# A nanobody against a Panstrongylus protein, side chain by side chain

Our target was the putative endonuclease-reverse transcriptase of Panstrongylus lignarius (Triatominae).

Target sequence: MKKISTLRIKAKFFSISLINVHAPTEDKDEEVKDEFYGQLEAVYDSIPSNDIKIVLGDFNAKLGQEESYRPFLGRHSLHEISNENGMRMIDFAISKNMSIRSTQFPHKNIHKETWRTPDGLRENQIDHVMIDFRHASDICDVKSCRGADGDSDHNLVRIMYRQRISLNKRKLGTVEKKWNIEKLKLDEKCRENISRK

Starting nanobody, numbered sequentially along its chain: QVQLVETGGGLVQAGGSLRLSCAASGSTSGIRAMGWFRQAPGKEREFVATIRWTSSFTYYADSVKGRFTISRDNGKNMVYLQMHSLKPEDTAIYYCAALARLRRTKGELRVYWGQGTQVTVSS

In silico complex, binder last:
């Protein structure tokens, strides 16, 4: 199974590149994690610079609420403290100037939980979405939805996307275009990290 | 370990300008980003501005955008916050922060804080 997949959506003013990930679990060796983030960086850097880049999916990463990681990390994570995978994800966000939007919106905990432990007793937030800071406001909400897929140990993650376009003083007037992406449907392997793992 | 020392705080009239400086010392080669936070009495500490250490990327809180400018001088291990058009609402203790990766193989990202410098904007 691919760990990193891409989908490019053509749009009138800016194309959107979705980079879907399935990151190593917390218990994996550092070499495995280094290889994954090396591959992710290579994929990210191969995408045209003018694309709106969104990296999303199963990061297997607990992100906390540590104020010191602002503005990259928001204050609305389910967890209070970032684990090692969380710190790697934040480091990647810093290196690529990305906002981790899944941590930026206030929701009840039941709408932050994305994964249920095998014993069924605990829920974690390990599926995330991040986007270039220049386009961070295009993601208007990130919310998990229980009951959307009864066969998965992951919850559906809904991302509200609206492409915001500001035109310079054009002779034909100002045009604002908005895109709403309430639910992304990728091929079955890529889509699992947007909606569920 | 990274040590941070802020200077340049003080009292200034509304509409005035002030420049804060932050000197980084110690093991500075791992710094990924530096920034400024502030804390007004009775409020939580809030983000002000950040700058990546190896690029021109900067980002500002909405409340200061257009009035404050963050910059750096890597040769001197310095970060600056130039503040213009100051308002009484900008009164706070301003803290310099650095995010540094200590080891390439562990994903350890540490935060270091300065002791803070007081900025008071009188009306």
């Amino acid at each position: 199974m691919k760990k990193i997949s891409t989908l490019r959506i053509k749009a009138k003013f800016f194309s959107i590149s979705l980079i879907n990930v399935h990151a190593p679990t917390e218990d994996k060796d550092e070499e495995v994690k280094d290889e994954f983030y090396g591959q992710l960086e290579a994929v990210y850097d191969s995408i045209p610079s003018n694309d709106i880049k969104i990296v999303l999916g199963d990061f297997n990463a607990k992100l906390g609420q540590e104020e010191s990681y602002r503005p990259f990390l928001g204050r609305h994570s389910l967890h209070e403290i970032s684990n090692e995978n969380g710190m790697r994800m934040i480091d990647f966000a810093i290196s690529k100037n990305m906002s981790i939007r899944s941590t930026q919106f206030p929701h009840k905990n039941i709408h932050k939980e994305t994964w249920r432990t095998p014993d069924g007793l605990r829920e974690n937030q390990i599926d995330h979405v991040m986007i270039d800071f220049r386009h961070a406001s295009d993601i208007c909400d990130v919310k998990s939805c229980r009951g959307a897929d009864g066969d998965s140990d992951h919850n559906l993650v809904r991302i509200m996307y609206r492409q915001r376009i500001s035109l310079n003083k054009r002779k034909l007037g100002t045009v604002e275009k908005k895109w709403n992406i309430e639910k992304l449907k990728l091929d079955e392997k890529c889509r699992e990290n947007i909606s569920r793992k | 370990q990274v040590q941070l020392v802020e200077t340049g705080g003080g009292l200034v009239q509304a509409g005035g300008s002030l420049r804060l400086s932050c000197a980084a010392s110690g093991s500075t080669s791992g710094i990924r980003a530096m920034g400024w936070f502030r804390q007004a009495p009775g409020k939580e500490r809030e983000f002000v501005a950040t700058i990546r250490w190896t690029s021109s990327f900067t980002y500002y809180a909405d409340s200061v955008k257009g009035r404050f400018t963050i910059s750096r001088d890597n040769g001197k291990n310095m970060v600056y916050l130039q503040m213009h058009s100051l308002k009484p609402e900008d009164t706070a203790i301003y803290y310099c922060a650095a995010l540094a990766r200590l080891r390439r193989t562990k994903g350890e990202l540490r935060v270091y804080w300065g002791q803070g410098t007081q900025v008071t904007v009188s009306s």

Every structure and binding effect here came from computation, and none was measured.

## Around the binder's CDR loops

Let's begin with a candidate carrying Y59N in CDR2 and L99P in CDR3. The binder's Y59 had rested against target P71 and F133, and its L99 against target Y69. If I had to sum up the prediction in two words, they'd be "far worse." No reliable pose emerged. Asparagine removed an aromatic surface and proline may have distorted CDR3, but I couldn't separate the two. The starting design remained the parent, the design to build on.

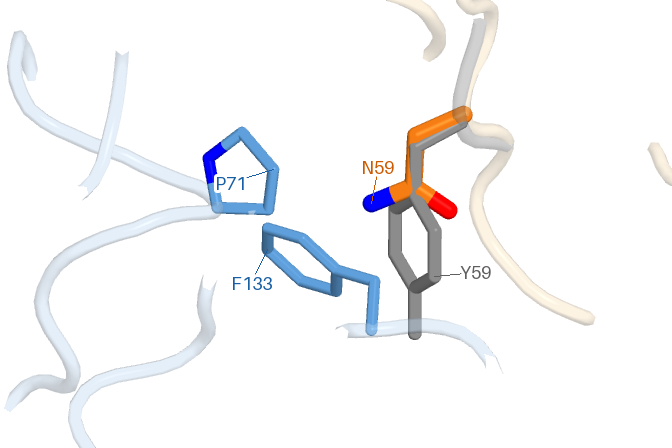
Y59N laid onto the parent's pose, with the old side chain gray, the new one orange, and target P71 and F133 blue. Dashes in these pictures mark polar contacts in a single prediction; the discussion ignores those that don't recur across predictions.

Next came G107V in CDR3, where glycine had only grazed target E84, M87 and R88. The predicted binding verdict: steady. Valine settled against target R88 and D91, and binder L109 also reached D91. Apparently there was room for a side chain but little reward for filling it, and the parent stayed.

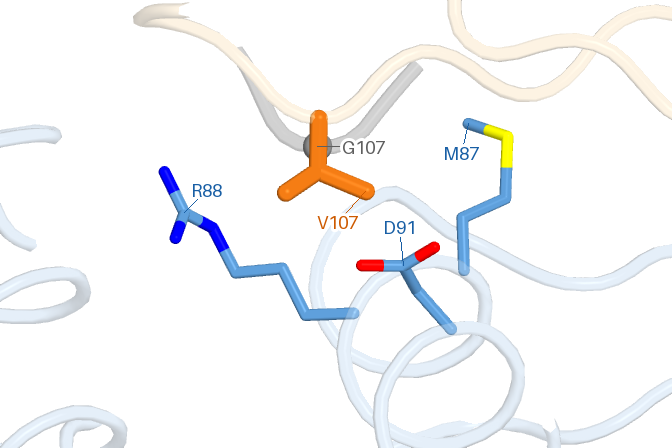
G107V with target M87, R88 and D91.

A33Y put a large ring in CDR1, where alanine had just brushed target I94. For the pairing with the target, the prediction was essentially no effect. Tyrosine lay against target F72 and I94 and hydrogen-bonded to N97 and the I94 backbone, while binder L109 gained contact with D91. However, binder R32 lost its salt bridge to target D91, and L109 its backbone hydrogen bond to target Y69. Gains and losses may have cancelled, and the substitution was not kept.

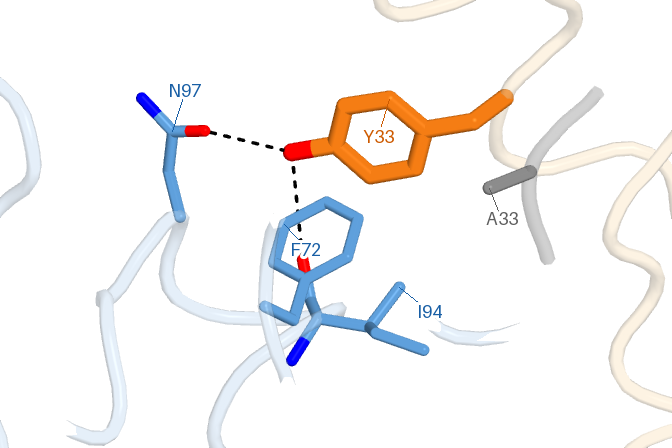
A33Y with target F72, I94 and N97.

Now take T105S with V111W, both in CDR3. T105 had no consistent partner, while V111 sat against target S68. The binder bearing this pair was predicted to stick far less well than the parent. It could not be placed with confidence and was dropped. Tryptophan might have been too bulky beside the target helix carrying S68, though this candidate alone couldn't establish that.

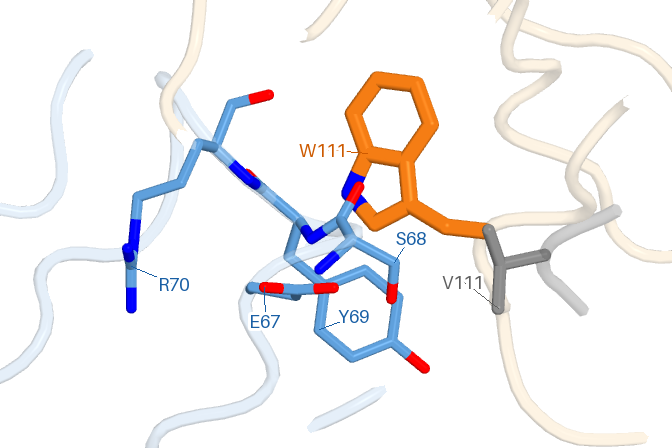
V111W laid onto the parent's pose, with target E67, S68, Y69 and R70.

Another candidate introduced two arginines, F57R and G107R. In CDR2, F57 had nestled among target F72, N97 and F133, while G107 skimmed target E84, M87 and R88. The computed consequence for complex formation was a large loss, so the parent stood. With no dependable pose, I could only guess why: one charge replaced a ring in a largely aromatic patch, and the other may have approached the target's positive R88.

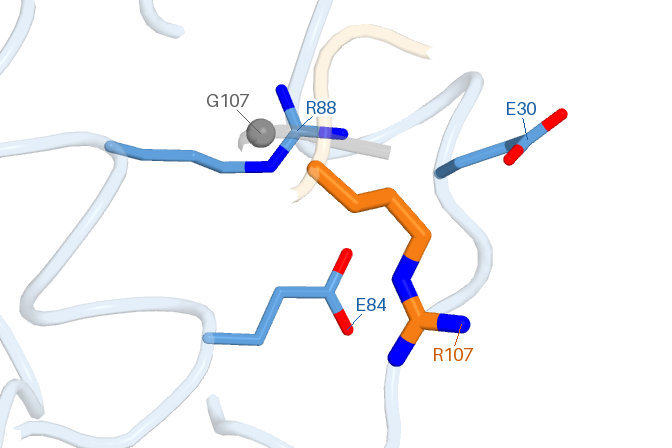
G107R laid onto the parent's pose, with target E30, E84 and R88.

A33W returned to the binder alanine that lightly touched target I94. Put briefly, the prediction was much worse. No convincing complex emerged, and the candidate was discarded. Since tyrosine had been tolerated here, I suspected that the size and shape of tryptophan's double ring exceeded what the site could hold.

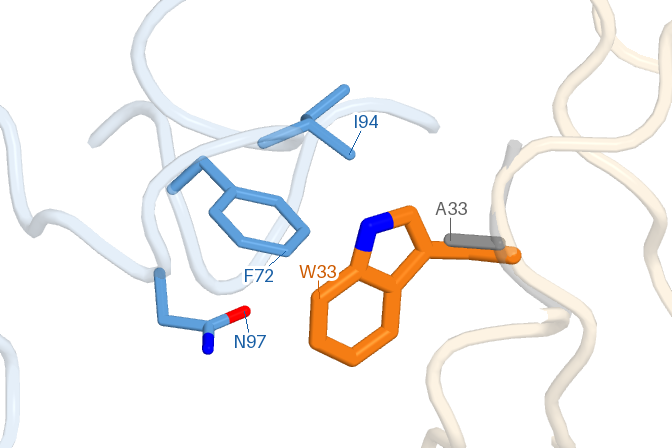
A33W with target F72, I94 and N97.

## CDR2 at the target's P71 loop, and the edge of CDR3

Consider T50V in CDR2, which swapped a hydroxyl for a methyl on a side chain lying against target P71. The verdict on modelled binding: improved. Valine kept that contact, and binder L109 picked up target D91. Threonine and valine have nearly the same shape, so the likely benefit was a fully nonpolar surface facing the proline ring, with no hydroxyl to pull away from water. T50V became part of the parent.

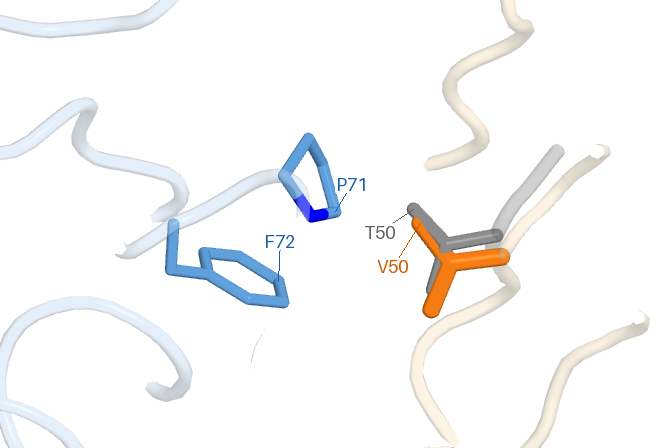
T50V with target P71 and F72.

T105S then appeared alone, trimming a threonine that in this parent made only glancing contact with target E30 and R88. Its predicted effect on the interaction was negligible. Serine found no regular partner, although binder E108 now met target M87. The substitution was not adopted, but its mildness pointed to V111W as the likelier problem in the earlier pair.

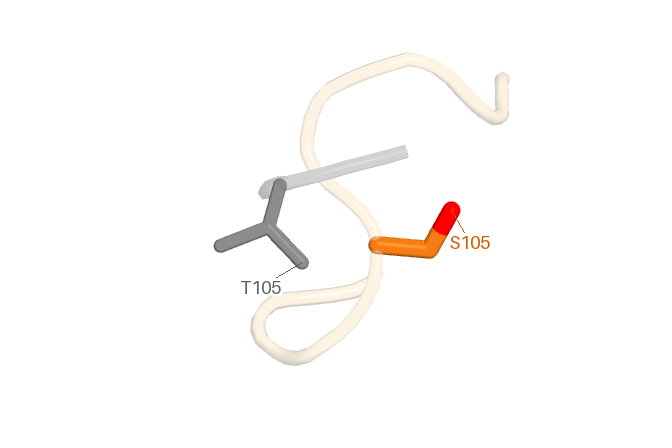
T105S, with the old binder laid onto the new pose and no target residue close enough to draw.

What about F57L? The binder's phenylalanine had spanned target F72, N97 and F133. With leucine there, the binder was expected to hold the target less well than the parent. Of those partners, leucine retained only N97. Binder R52 gained target F72 and binder V111 gained target Y69, while L109 lost target D91. Hydrophobicity alone seemed a poor replacement for the ring's reach, and phenylalanine stayed.

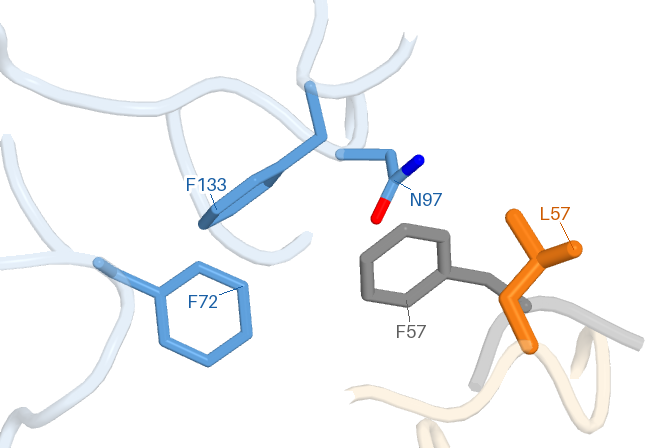
F57L with target F72, N97 and F133.

V50F arrived with T105K. The binder's valine had leaned on target P71, and its threonine had scarcely reached target E30 and R88. For complex formation, the predicted consequence was a loss. Phenylalanine touched target P71, F72 and F133, and lysine merely grazed E30. Meanwhile, binder F57, R52 and L109 lost their packing against target F72, I94 and D91, respectively. The new ring may have crowded its neighbors, though lysine could have contributed. Neither was kept.

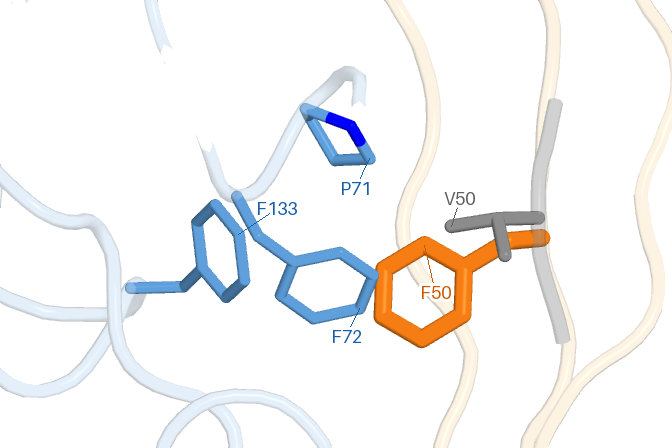
V50F with target P71, F72 and F133.

## Along the target's helices

G107A added a methyl to the CDR3 glycine that hovered at the edge of target E30, E84, M87 and R88. In a word, the prediction was neutral. Alanine rested on target R88, and the binder's framework W113 reached target E67. As with valine, modest extra contact here seemed to buy nothing, so glycine remained.

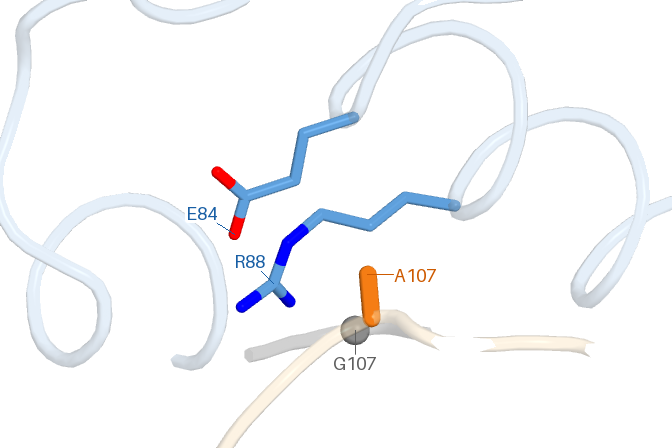
G107A with target E84 and R88.

V111T replaced a methyl with a hydroxyl on the CDR3 residue sitting against target S68. The computed binding verdict: greatly improved. Threonine preserved the packing and added a hydrogen bond to S68, while binder W113 met target E67. That W113 contact had also appeared with the neutral G107A, making the hydrogen bond the better explanation. Notice that this was the chemistry of T50V in reverse: a serine partner could use a hydroxyl, whereas a proline ring could not. V111T was carried forward.

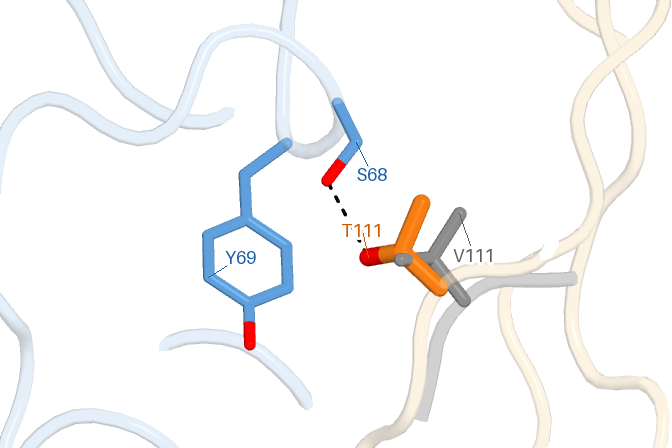
V111T with target S68 and Y69.

Then came R52Q in CDR2, together with T105S. R52 had lain against target I94 and S95, hydrogen-bonding to their backbones and to N97. In this parent, the backbone of T105 hydrogen-bonded to target R88. For recognition of the target, the pair was predicted to be favorable.

Glutamine kept the arginine's hydrogen bonds without its packing. Serine only brushed target E30, D34 and R88, and binder L109 gained target M87. Perhaps a shorter, neutral amide served the end of this helix at a lower cost in shedding water. T105S had been neutral alone, which hinted at glutamine, but that was in a different parent. Both substitutions went forward.

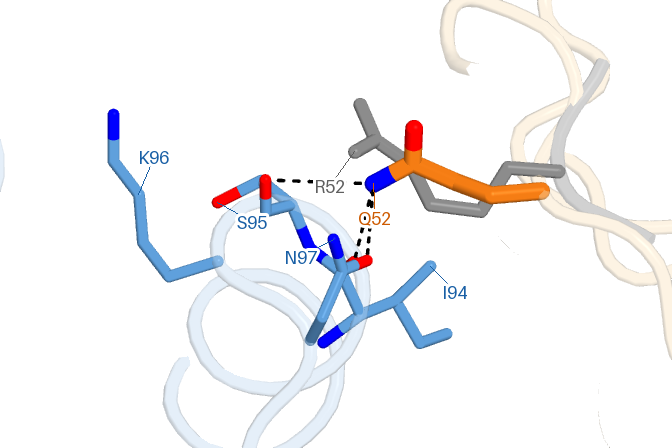
R52Q with target I94, S95, K96 and N97.

L109P altered a CDR3 leucine that lay among target Y69, M87 and I90 and made a backbone hydrogen bond to Y69. The binder bearing it was predicted to stick more weakly than the parent. Proline touched target Y69, M87 and D91, but the I90 contact and the hydrogen bond were gone. Binder Q52 lost its bond to target S95, and binder L99 lost target S68. Q52 did settle against target N97, and binder K106 formed a salt bridge with target E41. Proline's short reach and missing backbone NH plausibly outweighed those additions, and leucine stayed.

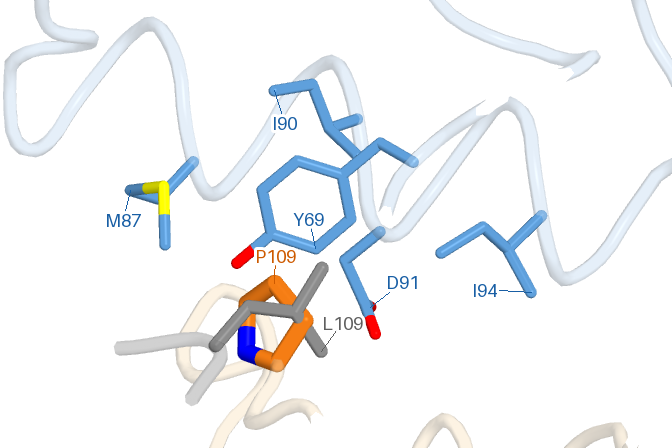
L109P with target Y69, M87, I90, D91 and I94.

## The CDR2 aromatics and CDR3 positions 99 and 106

F57P was paired with K106R. The binder's ring still contacted target F72, N97 and F133, while its lysine lay just within reach of target E30 and R88. The modelled consequence for complex formation was a loss. Proline kept only N97, and arginine made a salt bridge with target D91. Binder Y59 gained a hydrogen bond to N97, while binder Q52 gained packing against target I94 but lost its bond to S95. The missing aromatic contacts recalled F57L and offered a likely explanation, though not an isolated one. The parent was unchanged.

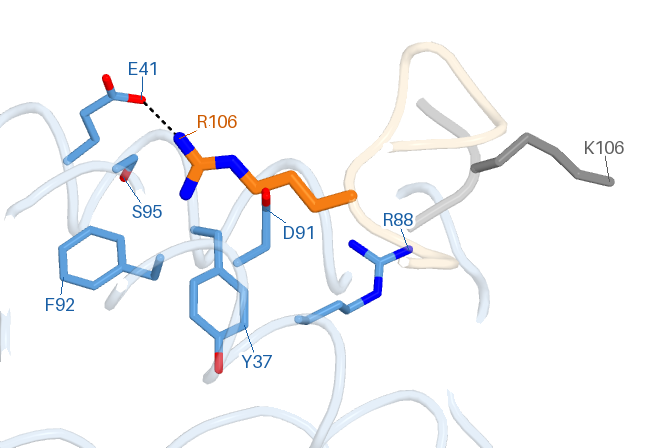
K106R, with the old binder laid onto the new pose, among target Y37, E41, R88, D91, F92 and S95.

Now consider F57I with L99I, changing that same ring and the CDR3 leucine that rested on target S68 and Y69. My one word for this prediction would be neutral. Binder I57 touched only target N97, and binder I99 contacted target Y69 and I94. The binder's Y59 reached target F72 and hydrogen-bonded to N97, while its Q52 gained packing against I94. Hydrogen bonds from Q52 to N97 and from binder L109 to Y69 disappeared. The new contacts may have compensated for the ring, so losing F57 was not invariably costly. The pair was not retained.

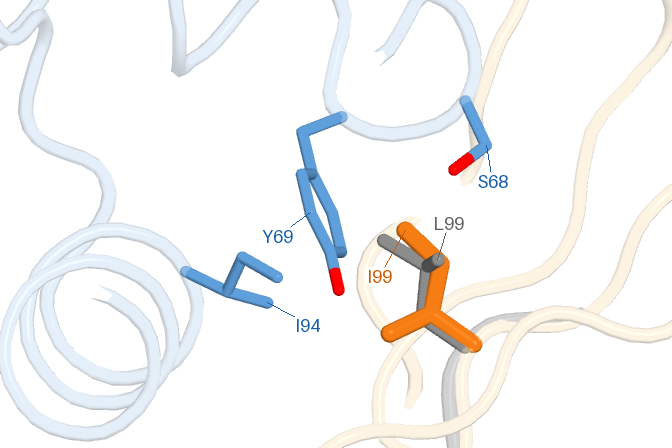
L99I with target S68, Y69 and I94.

Y59E put a negative charge where the binder's tyrosine lay against target P71 and F133. The verdict on predicted binding: steady. Glutamate kept both contacts, perhaps through the nonpolar stem of its side chain. Tyrosine stayed, but its ring was apparently dispensable. That cast suspicion on L99P in the opening candidate, without clearing the shorter asparagine.

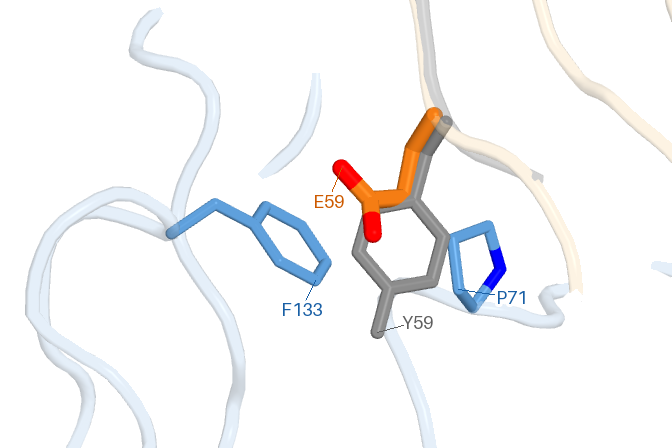
Y59E with target P71 and F133.

K106R also came on its own, replacing the lysine that skimmed target E30 and R88. For engagement with the target, the computation gave no real effect. Arginine only grazed target D34 and R88, and its earlier salt bridge did not recur. This looked like a conservative change at a peripheral position, which strengthened the case against F57P in the earlier pair. Lysine was retained.

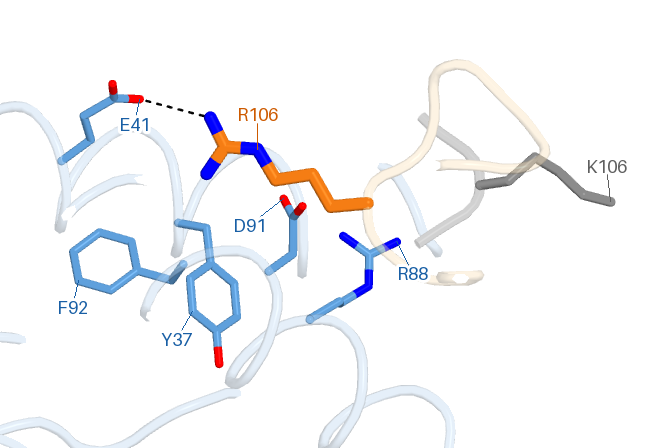
K106R, with the old binder laid onto the new pose, among target Y37, E41, R88, D91 and F92.

## The interface as a whole

The best design carried T50V, R52Q, T105S and V111T. It was predicted to bind far better than the starting nanobody, and its interface was modelled with confidence.

Final sequence: QVQLVETGGGLVQAGGSLRLSCAASGSTSGIRAMGWFRQAPGKEREFVAVIQWTSSFTYYADSVKGRFTISRDNGKNMVYLQMHSLKPEDTAIYYCAALARLRRSKGELRTYWGQGTQVTVSS

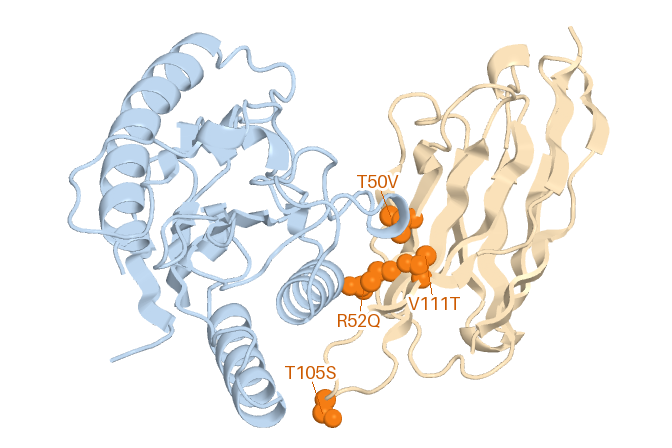
The whole final complex, with the target pale blue, the binder pale orange, and side chains that differ from the start as orange spheres.

So what did this target want? The predictions favored matching polarity to each patch without adding bulk. That meant a compact nonpolar valine at binder position 50 against target P71, and a small hydroxyl-bearing threonine at 111 against target S68. At 52, they probably favored a neutral glutamine bonding to target N97 and the I94 and S95 backbone, though that gain came alongside T105S.

The predictions also favored keeping binder L109, with its backbone bond to target Y69 and its reach to M87 and I90, and keeping an aromatic ring at 57 against target F72 and F133 unless other contacts compensated. Around these, binder L99 lay against target S68 and Y69, binder R32 and R101 engaged target D91, and the binder's framework F37, R45, F47 and W113 lined the target stretch from E67 to P71.

Binder positions 59, 105, 106 and 107 tolerated the single substitutions tried, with no predicted gain. The predictions argued against tryptophan at 33 and proline at 109. On the weaker evidence of paired substitutions, they also disfavored large rings at 50 and 111, proline at 57 or 99, and arginine at 57 or 107. Extra contacts often bought nothing, and the clearest predicted gains came from tuning the chemistry of contacts the binder already had.